Side-chain replacements in a minibinder for an IclR-ED domain protein

We begin with a tyrosine. It sits on a helix of our target, an IclR-ED domain-containing protein from Eubacteriales, and it touches both helix 1 and helix 4 of a 94-residue minibinder. Every structure and outcome here is a model's prediction, and none comes from an experiment.

The target: MLSLKRNVNCPRRMAVYAVFDVLDRMGCQYKQALVGDIKAEAKVLGHTSEYAFAVTEQTINTSILHVSMLRPASGLSEEEKQLAVRYLADSVLQHIDEVQALE

The starting binder: SAASRRTIKFRIKIIIRYLEENPAFESPAVREFKRLGRAFVRGQPVSLRDLRQAAIDYREASLANRRVPTRPKEIVGRFAQWLIDDLAELIAES

Computed backbone of the complex, before any changes:
Amino acid sequence: MLSLKRNVNCPRRMAVYAVFDVLDRMGCQYKQALVGDIKAEAKVLGHTSEYAFAVTEQTINTSILHVSMLRPASGLSEEEKQLAVRYLADSVLQHIDEVQALE
Amino acid sequence: SAASRRTIKFRIKIIIRYLEENPAFESPAVREFKRLGRAFVRGQPVSLRDLRQAAIDYREASLANRRVPTRPKEIVGRFAQWLIDDLAELIAES
Repeated sequence: MLSLKRNVNCPRRMAVYAVFDVLDRMGCQYKQALVGDIKAEAKVLGHTSEYAFAVTEQTINTSILHVSMLRPASGLSEEEKQLAVRYLADSVLQHIDEVQALE
Repeated sequence: SAASRRTIKFRIKIIIRYLEENPAFESPAVREFKRLGRAFVRGQPVSLRDLRQAAIDYREASLANRRVPTRPKEIVGRFAQWLIDDLAELIAES
């Protein structure tokens, strides 16, 4: 199983909303719940795979983002799978920073 | 709480950006929501109940807007509903 964790310097619910916003901007369909995993099919690196996003609270102001590849597209190397998961995690973190910088 | 306010400000910033990127949504309700939302983001005194009602009003106007396709309406509906719920929680804390 390929997964990645990122420390996020924001409240849990803020990070959950950021995941939704990234998936919306990517045009992905996903199940919308503030509790439990967020599962989505996403095209990353030219391949469509199924991913799960989860956010756990570390403190009231910090969270841990988990991104897992549930069902990889056929033909992906292990390196490509790792890059895809990293791309999605980085996209969420970048989105949080960009929105917080808005006035 | 401070964390709840940060999350609500985050959500309002996203909504305002989305509404500005999609000018077909413009209406008196959207303009009023943006006015109160910006004031809240800037730390100005805003009635939380007034802000919540403005979110309800912009949601209703946006969903009724026949100039806007289905997918943008679905996105706006979710944005508004999450904000309405978060504001209800913040109001209950006060």

That tyrosine is the target's Y17. Each step makes one replacement in the binder and compares it with the working design, meaning the best so far.

1. After R17E, the binder is predicted to hold the target far more loosely than the working design does. This helix 1 arginine rests against target L102, close to the like charge of target R25. Glutamate might seem a natural partner for R25, yet no reliable complex emerges. Perhaps acidic target residues such as D21 repel it.

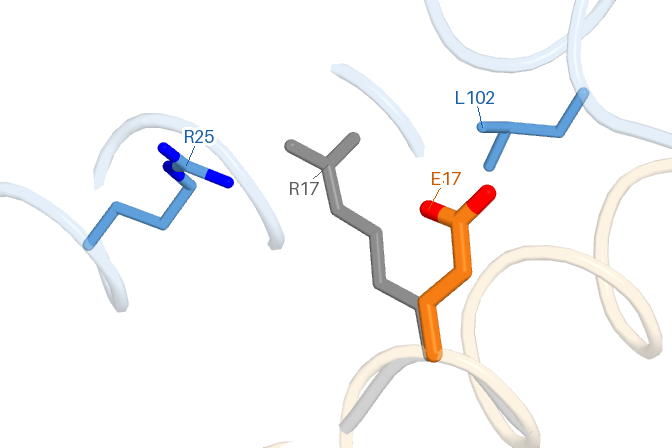
R17E laid onto the earlier pose, with the old side chain gray, the new one orange, and target R25 and L102 blue. These views use one predicted model apiece and draw its polar contacts as dashes; the description keeps to bonds found in a majority of the models.

2. Next we evaluate K13G, which badly hurts predicted binding. The helix 1 lysine lies against target V99 and L102 and hydrogen-bonds to the backbone of target Q100 and L102. With glycine, the binder's placement becomes uncertain, plausibly because those contacts vanish and the helix grows more flexible.

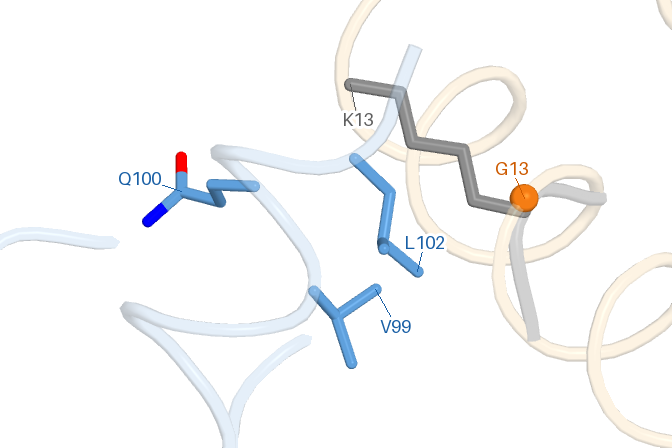
K13G laid onto the earlier pose, beside target V99, Q100 and L102.

3. In the modelled complex, R6F binds far less favorably than the working design. From helix 1, the arginine hydrogen-bonds to the target's N61, Q100 and N9 backbone. A phenyl ring can make none of those bonds, which may be why the variant finds no convincing fit.

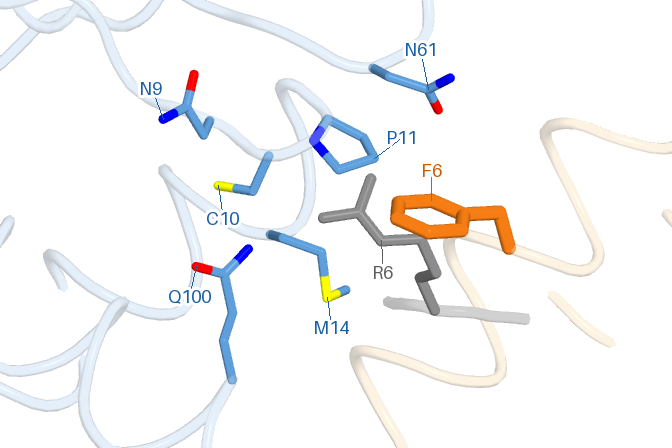
R6F among target N9, P11, M14, N61 and Q100.

4. For K73R, the prediction is impaired binding. Neither side chain at this helix 4 position keeps in touch with the target. Elsewhere, binder R6 trades its hydrogen bond to target N61 for contact with target C10, but the contacts do not clearly explain the result.

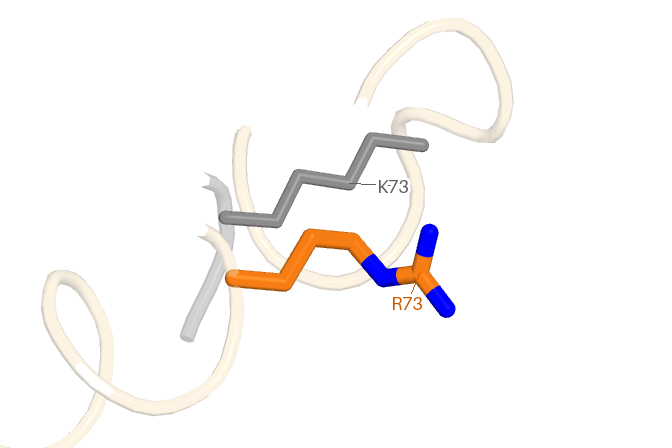
K73R, with no target residue close enough to draw.

5. With K13R, the binder is expected to hold on more loosely. Arginine keeps the contacts with target V99 and L102 and adds a salt bridge to target E103, but loses lysine's hydrogen bonds to the target backbone. Contacts of binder R6 and F10 also shift. Alongside the glycine result, this suggests that those backbone bonds matter more than positive charge alone.

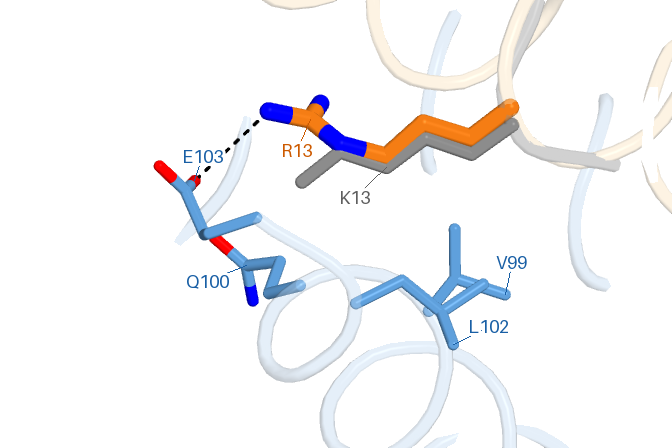
K13R beside target V99, Q100, L102 and E103.

6. We evaluate F10Q, and computed binding suffers greatly. This helix 1 phenylalanine nestles among target M14, A18, I96, V99 and Q100, a mostly hydrophobic patch. Glutamine is smaller and polar, so it probably covers that surface poorly, and the model cannot place the binder with confidence.

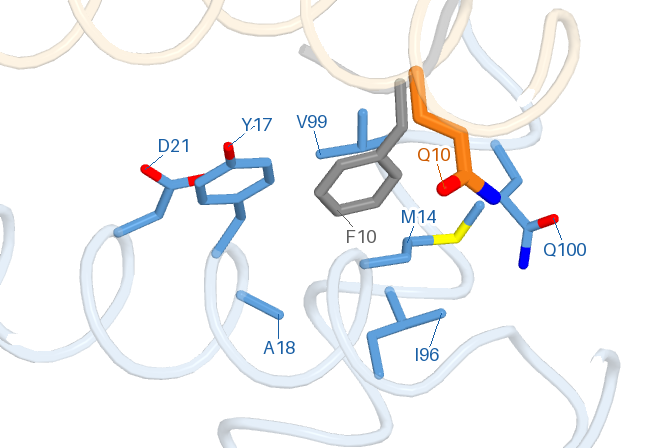
F10Q laid onto the earlier pose, among target M14, A18, I96, V99 and Q100.

7. The R78K variant is modelled to bind far less favorably. On helix 4, the arginine forms a salt bridge with target D24 and both touches and hydrogen-bonds to target Q32. Lysine keeps the charge but yields no dependable complex, so arginine's longer reach and broad hydrogen-bonding tip seem to matter.

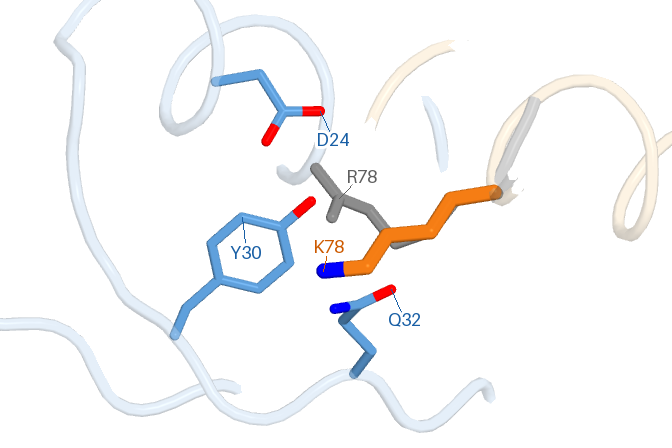
R78K laid onto the earlier pose, near target D24, Y30 and Q32.

8. The model's answer for T7W is severely impaired binding. The small threonine on helix 1 tucks against target R13, M14 and Y17. Tryptophan probably needs more room than that space offers, though we have no trustworthy structure to confirm it.

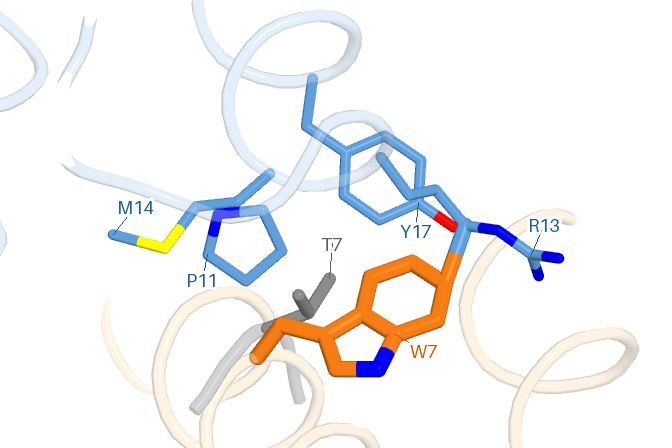
T7W beside target P11, R13, M14 and Y17.

9. After S4L, the binder is predicted to hold on more tightly than the working design does. The helix 1 serine has no lasting target contact, and leucine only grazes target R13. So light a touch explains little, and leucine's greater preference for helices may contribute. We carry S4L forward.

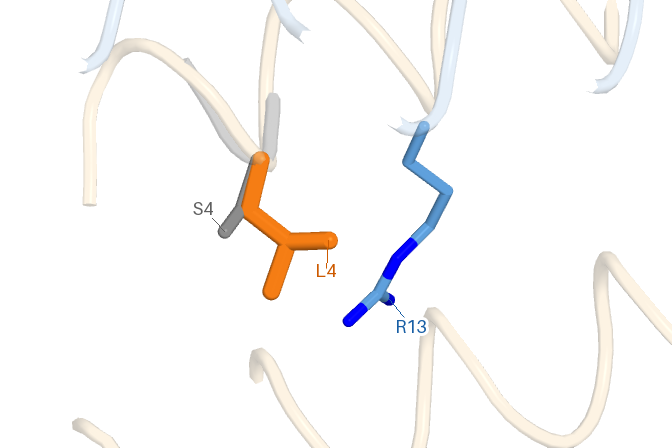
S4L next to target R13.

10. We evaluate R17K, which neither helps nor hurts predicted binding. Lysine just brushes target L102 and no longer sits close to target R25, while binder R71 picks up a hydrogen bond to the target's D24 backbone. Recalling the glutamate, we can infer that positive charge suits binder position 17. The arginine stays.

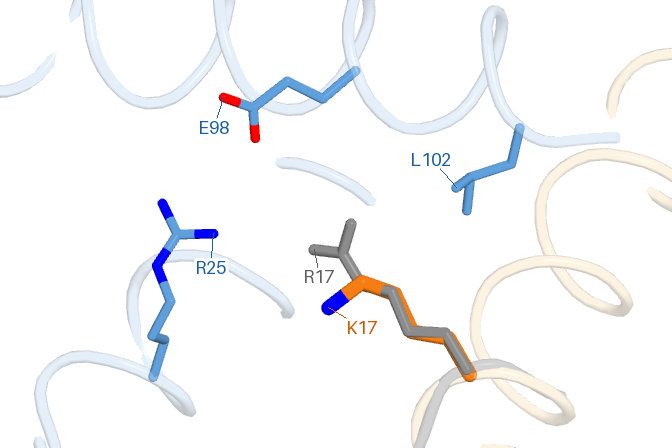
R17K near target R25, E98 and L102.

11. In the modelled complex, T7V binds about as favorably as the working design. Valine still meets target R13 and Y17, and touches target P11 in place of M14. Unlike tryptophan, it matches threonine in size, so compactness appears more important than the hydroxyl. We keep threonine.

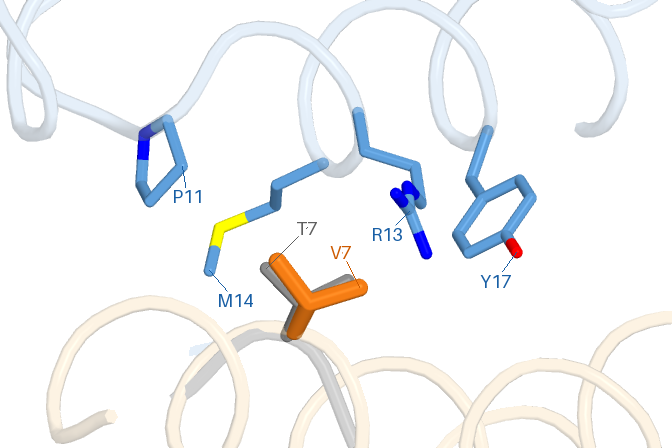
T7V among target P11, R13, M14 and Y17.

12. For E26D, the prediction is essentially unaltered binding. This loop position makes no sustained target contact with either acid, so shortening the side chain presumably changes little. The replacement is set aside.

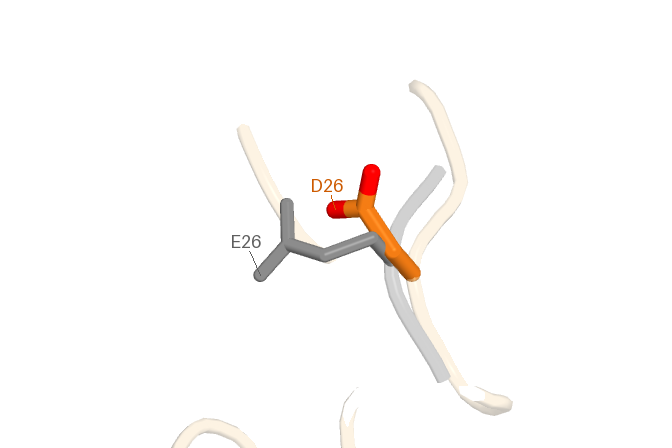
E26D, with no target residue near enough to show.

13. With E89G, the binder is expected to hold on about as tightly as before. Glycine removes a salt bridge from helix 4 to target R13. That bridge may be dispensable because binder D86 pairs with the same arginine. The working design keeps its glutamate.

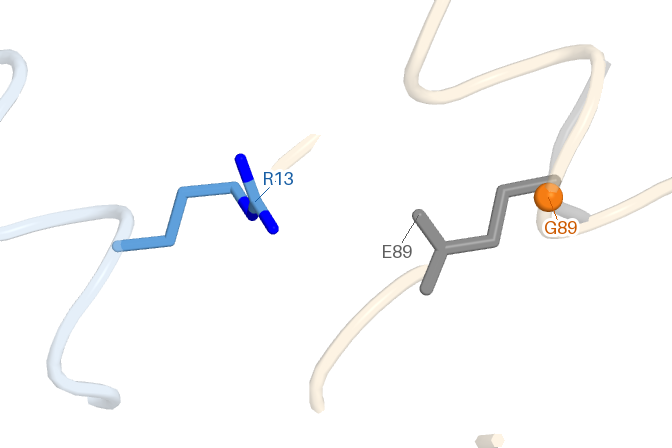
E89G beside target R13.

14. We evaluate R38H, and computed binding is about level. The position lies on helix 2, where neither arginine nor histidine steadily engages the target, which probably accounts for the tolerance. We leave it as arginine.

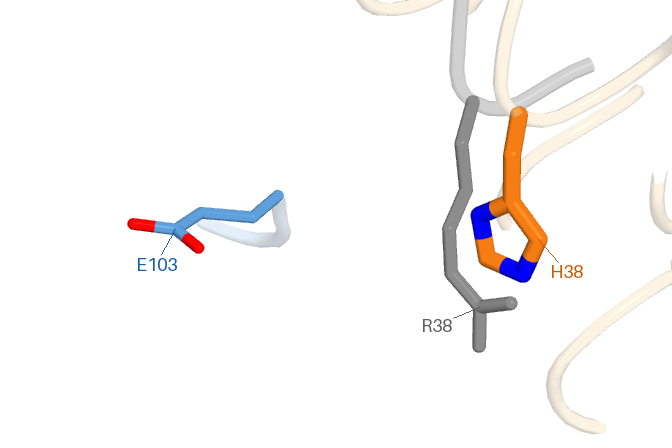
R38H with target E103.

15. The D86Y variant is modelled to bind less favorably than the working design. The helix 4 aspartate forms a salt bridge with target R13 and a hydrogen bond with target Y17. Tyrosine touches both but makes neither bond, and binder T7 and R11 lose contact with target Y17. New hydrogen bonds from binder R71 and W82 apparently fail to compensate.

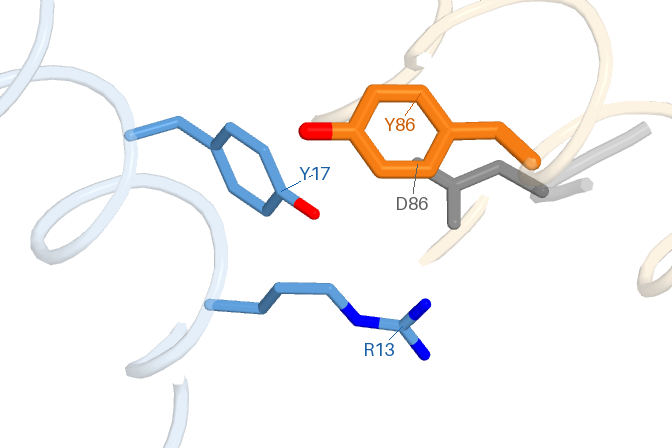
D86Y next to target R13 and Y17.

16. The model's answer for R11L is improved binding. This helix 1 position gives up a salt bridge with target D21 but stays against target Y17. Binder I14 now reaches that tyrosine too, and binder R71 gains contacts with target G27 and the D24 backbone. A more hydrophobic setting for the ring may outweigh the lost bridge and binder R6's lost bond to target N61. R11L joins the working design.

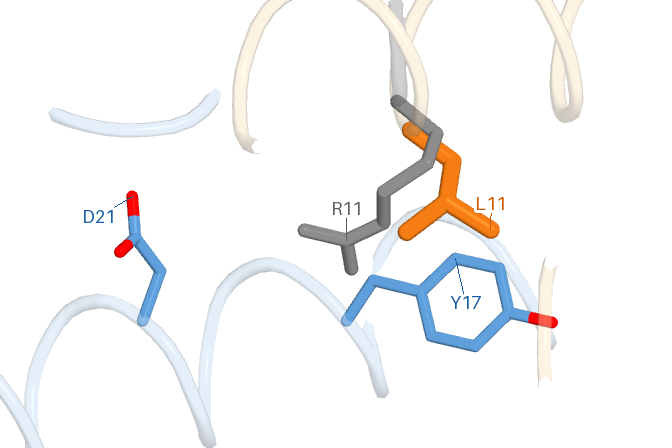
R11L beside target Y17 and D21.

17. After F79D, the predicted hold is about as tight as the working design's. The helix 4 phenylalanine leans on target F20 and D21, and aspartate keeps neither contact. Binder R71 gains a salt bridge with target D24, which might offset the loss. We retain phenylalanine.

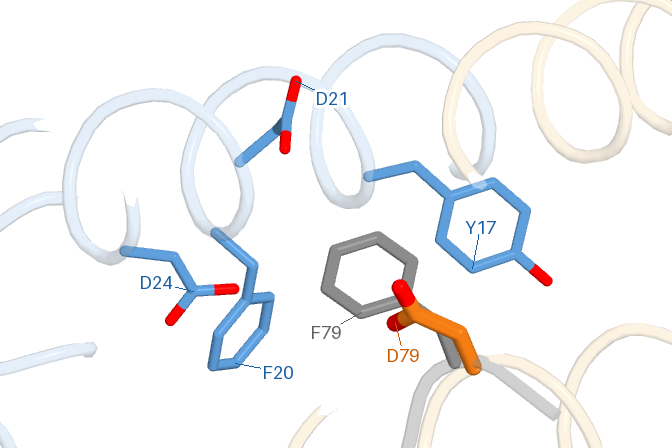
F79D near target Y17, F20, D21 and D24.

18. We evaluate E89L, which makes no clear difference to predicted binding. Like glycine, leucine gives up the salt bridge to target R13 and puts no stable contact in its place, again suggesting that this bridge is optional. The replacement is not kept.

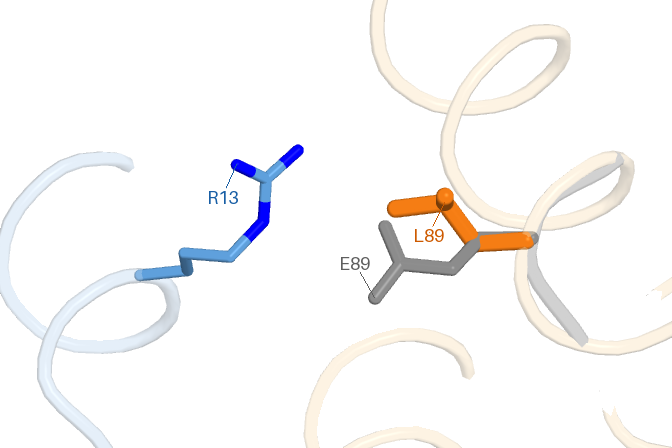
E89L with target R13.

The best design overall is the one from step 16. It carries S4L and R11L and is predicted to bind far better than the start, with a confidently modelled interface.

Its sequence: SAALRRTIKFLIKIIIRYLEENPAFESPAVREFKRLGRAFVRGQPVSLRDLRQAAIDYREASLANRRVPTRPKEIVGRFAQWLIDDLAELIAES

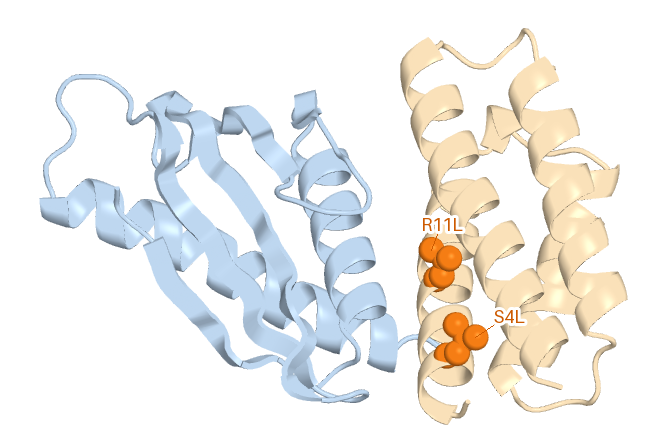
The whole final complex, with the target pale blue, the binder pale orange, and the side chains changed by S4L and R11L as orange spheres.

So what does this target want? On the binder's helix 1, the predictions favor phenylalanine at position 10 for the hydrophobic patch around target M14, I96 and V99. They also favor arginine at 6 and lysine at 13 for hydrogen bonding, a compact side chain at 7, and a positive one at 17. Leucine is preferred at 11, against target Y17, and at 4, for less certain reasons.

On helix 4, they favor arginine at 78, facing target D24, and aspartate at 86, facing target R13 and Y17. Binder W82 also lies against that tyrosine, though no step tests it. Binder positions 79 and 89 tolerate the replacements tried.

The predictions argue against great bulk at binder position 7, a polar residue at 10, an acid at 17, and aromatic rings in place of the charged groups at 6 and 86. Even swapping lysine and arginine calls for care, since at 13, 73 and 78 it preserves the charge and still weakens predicted binding.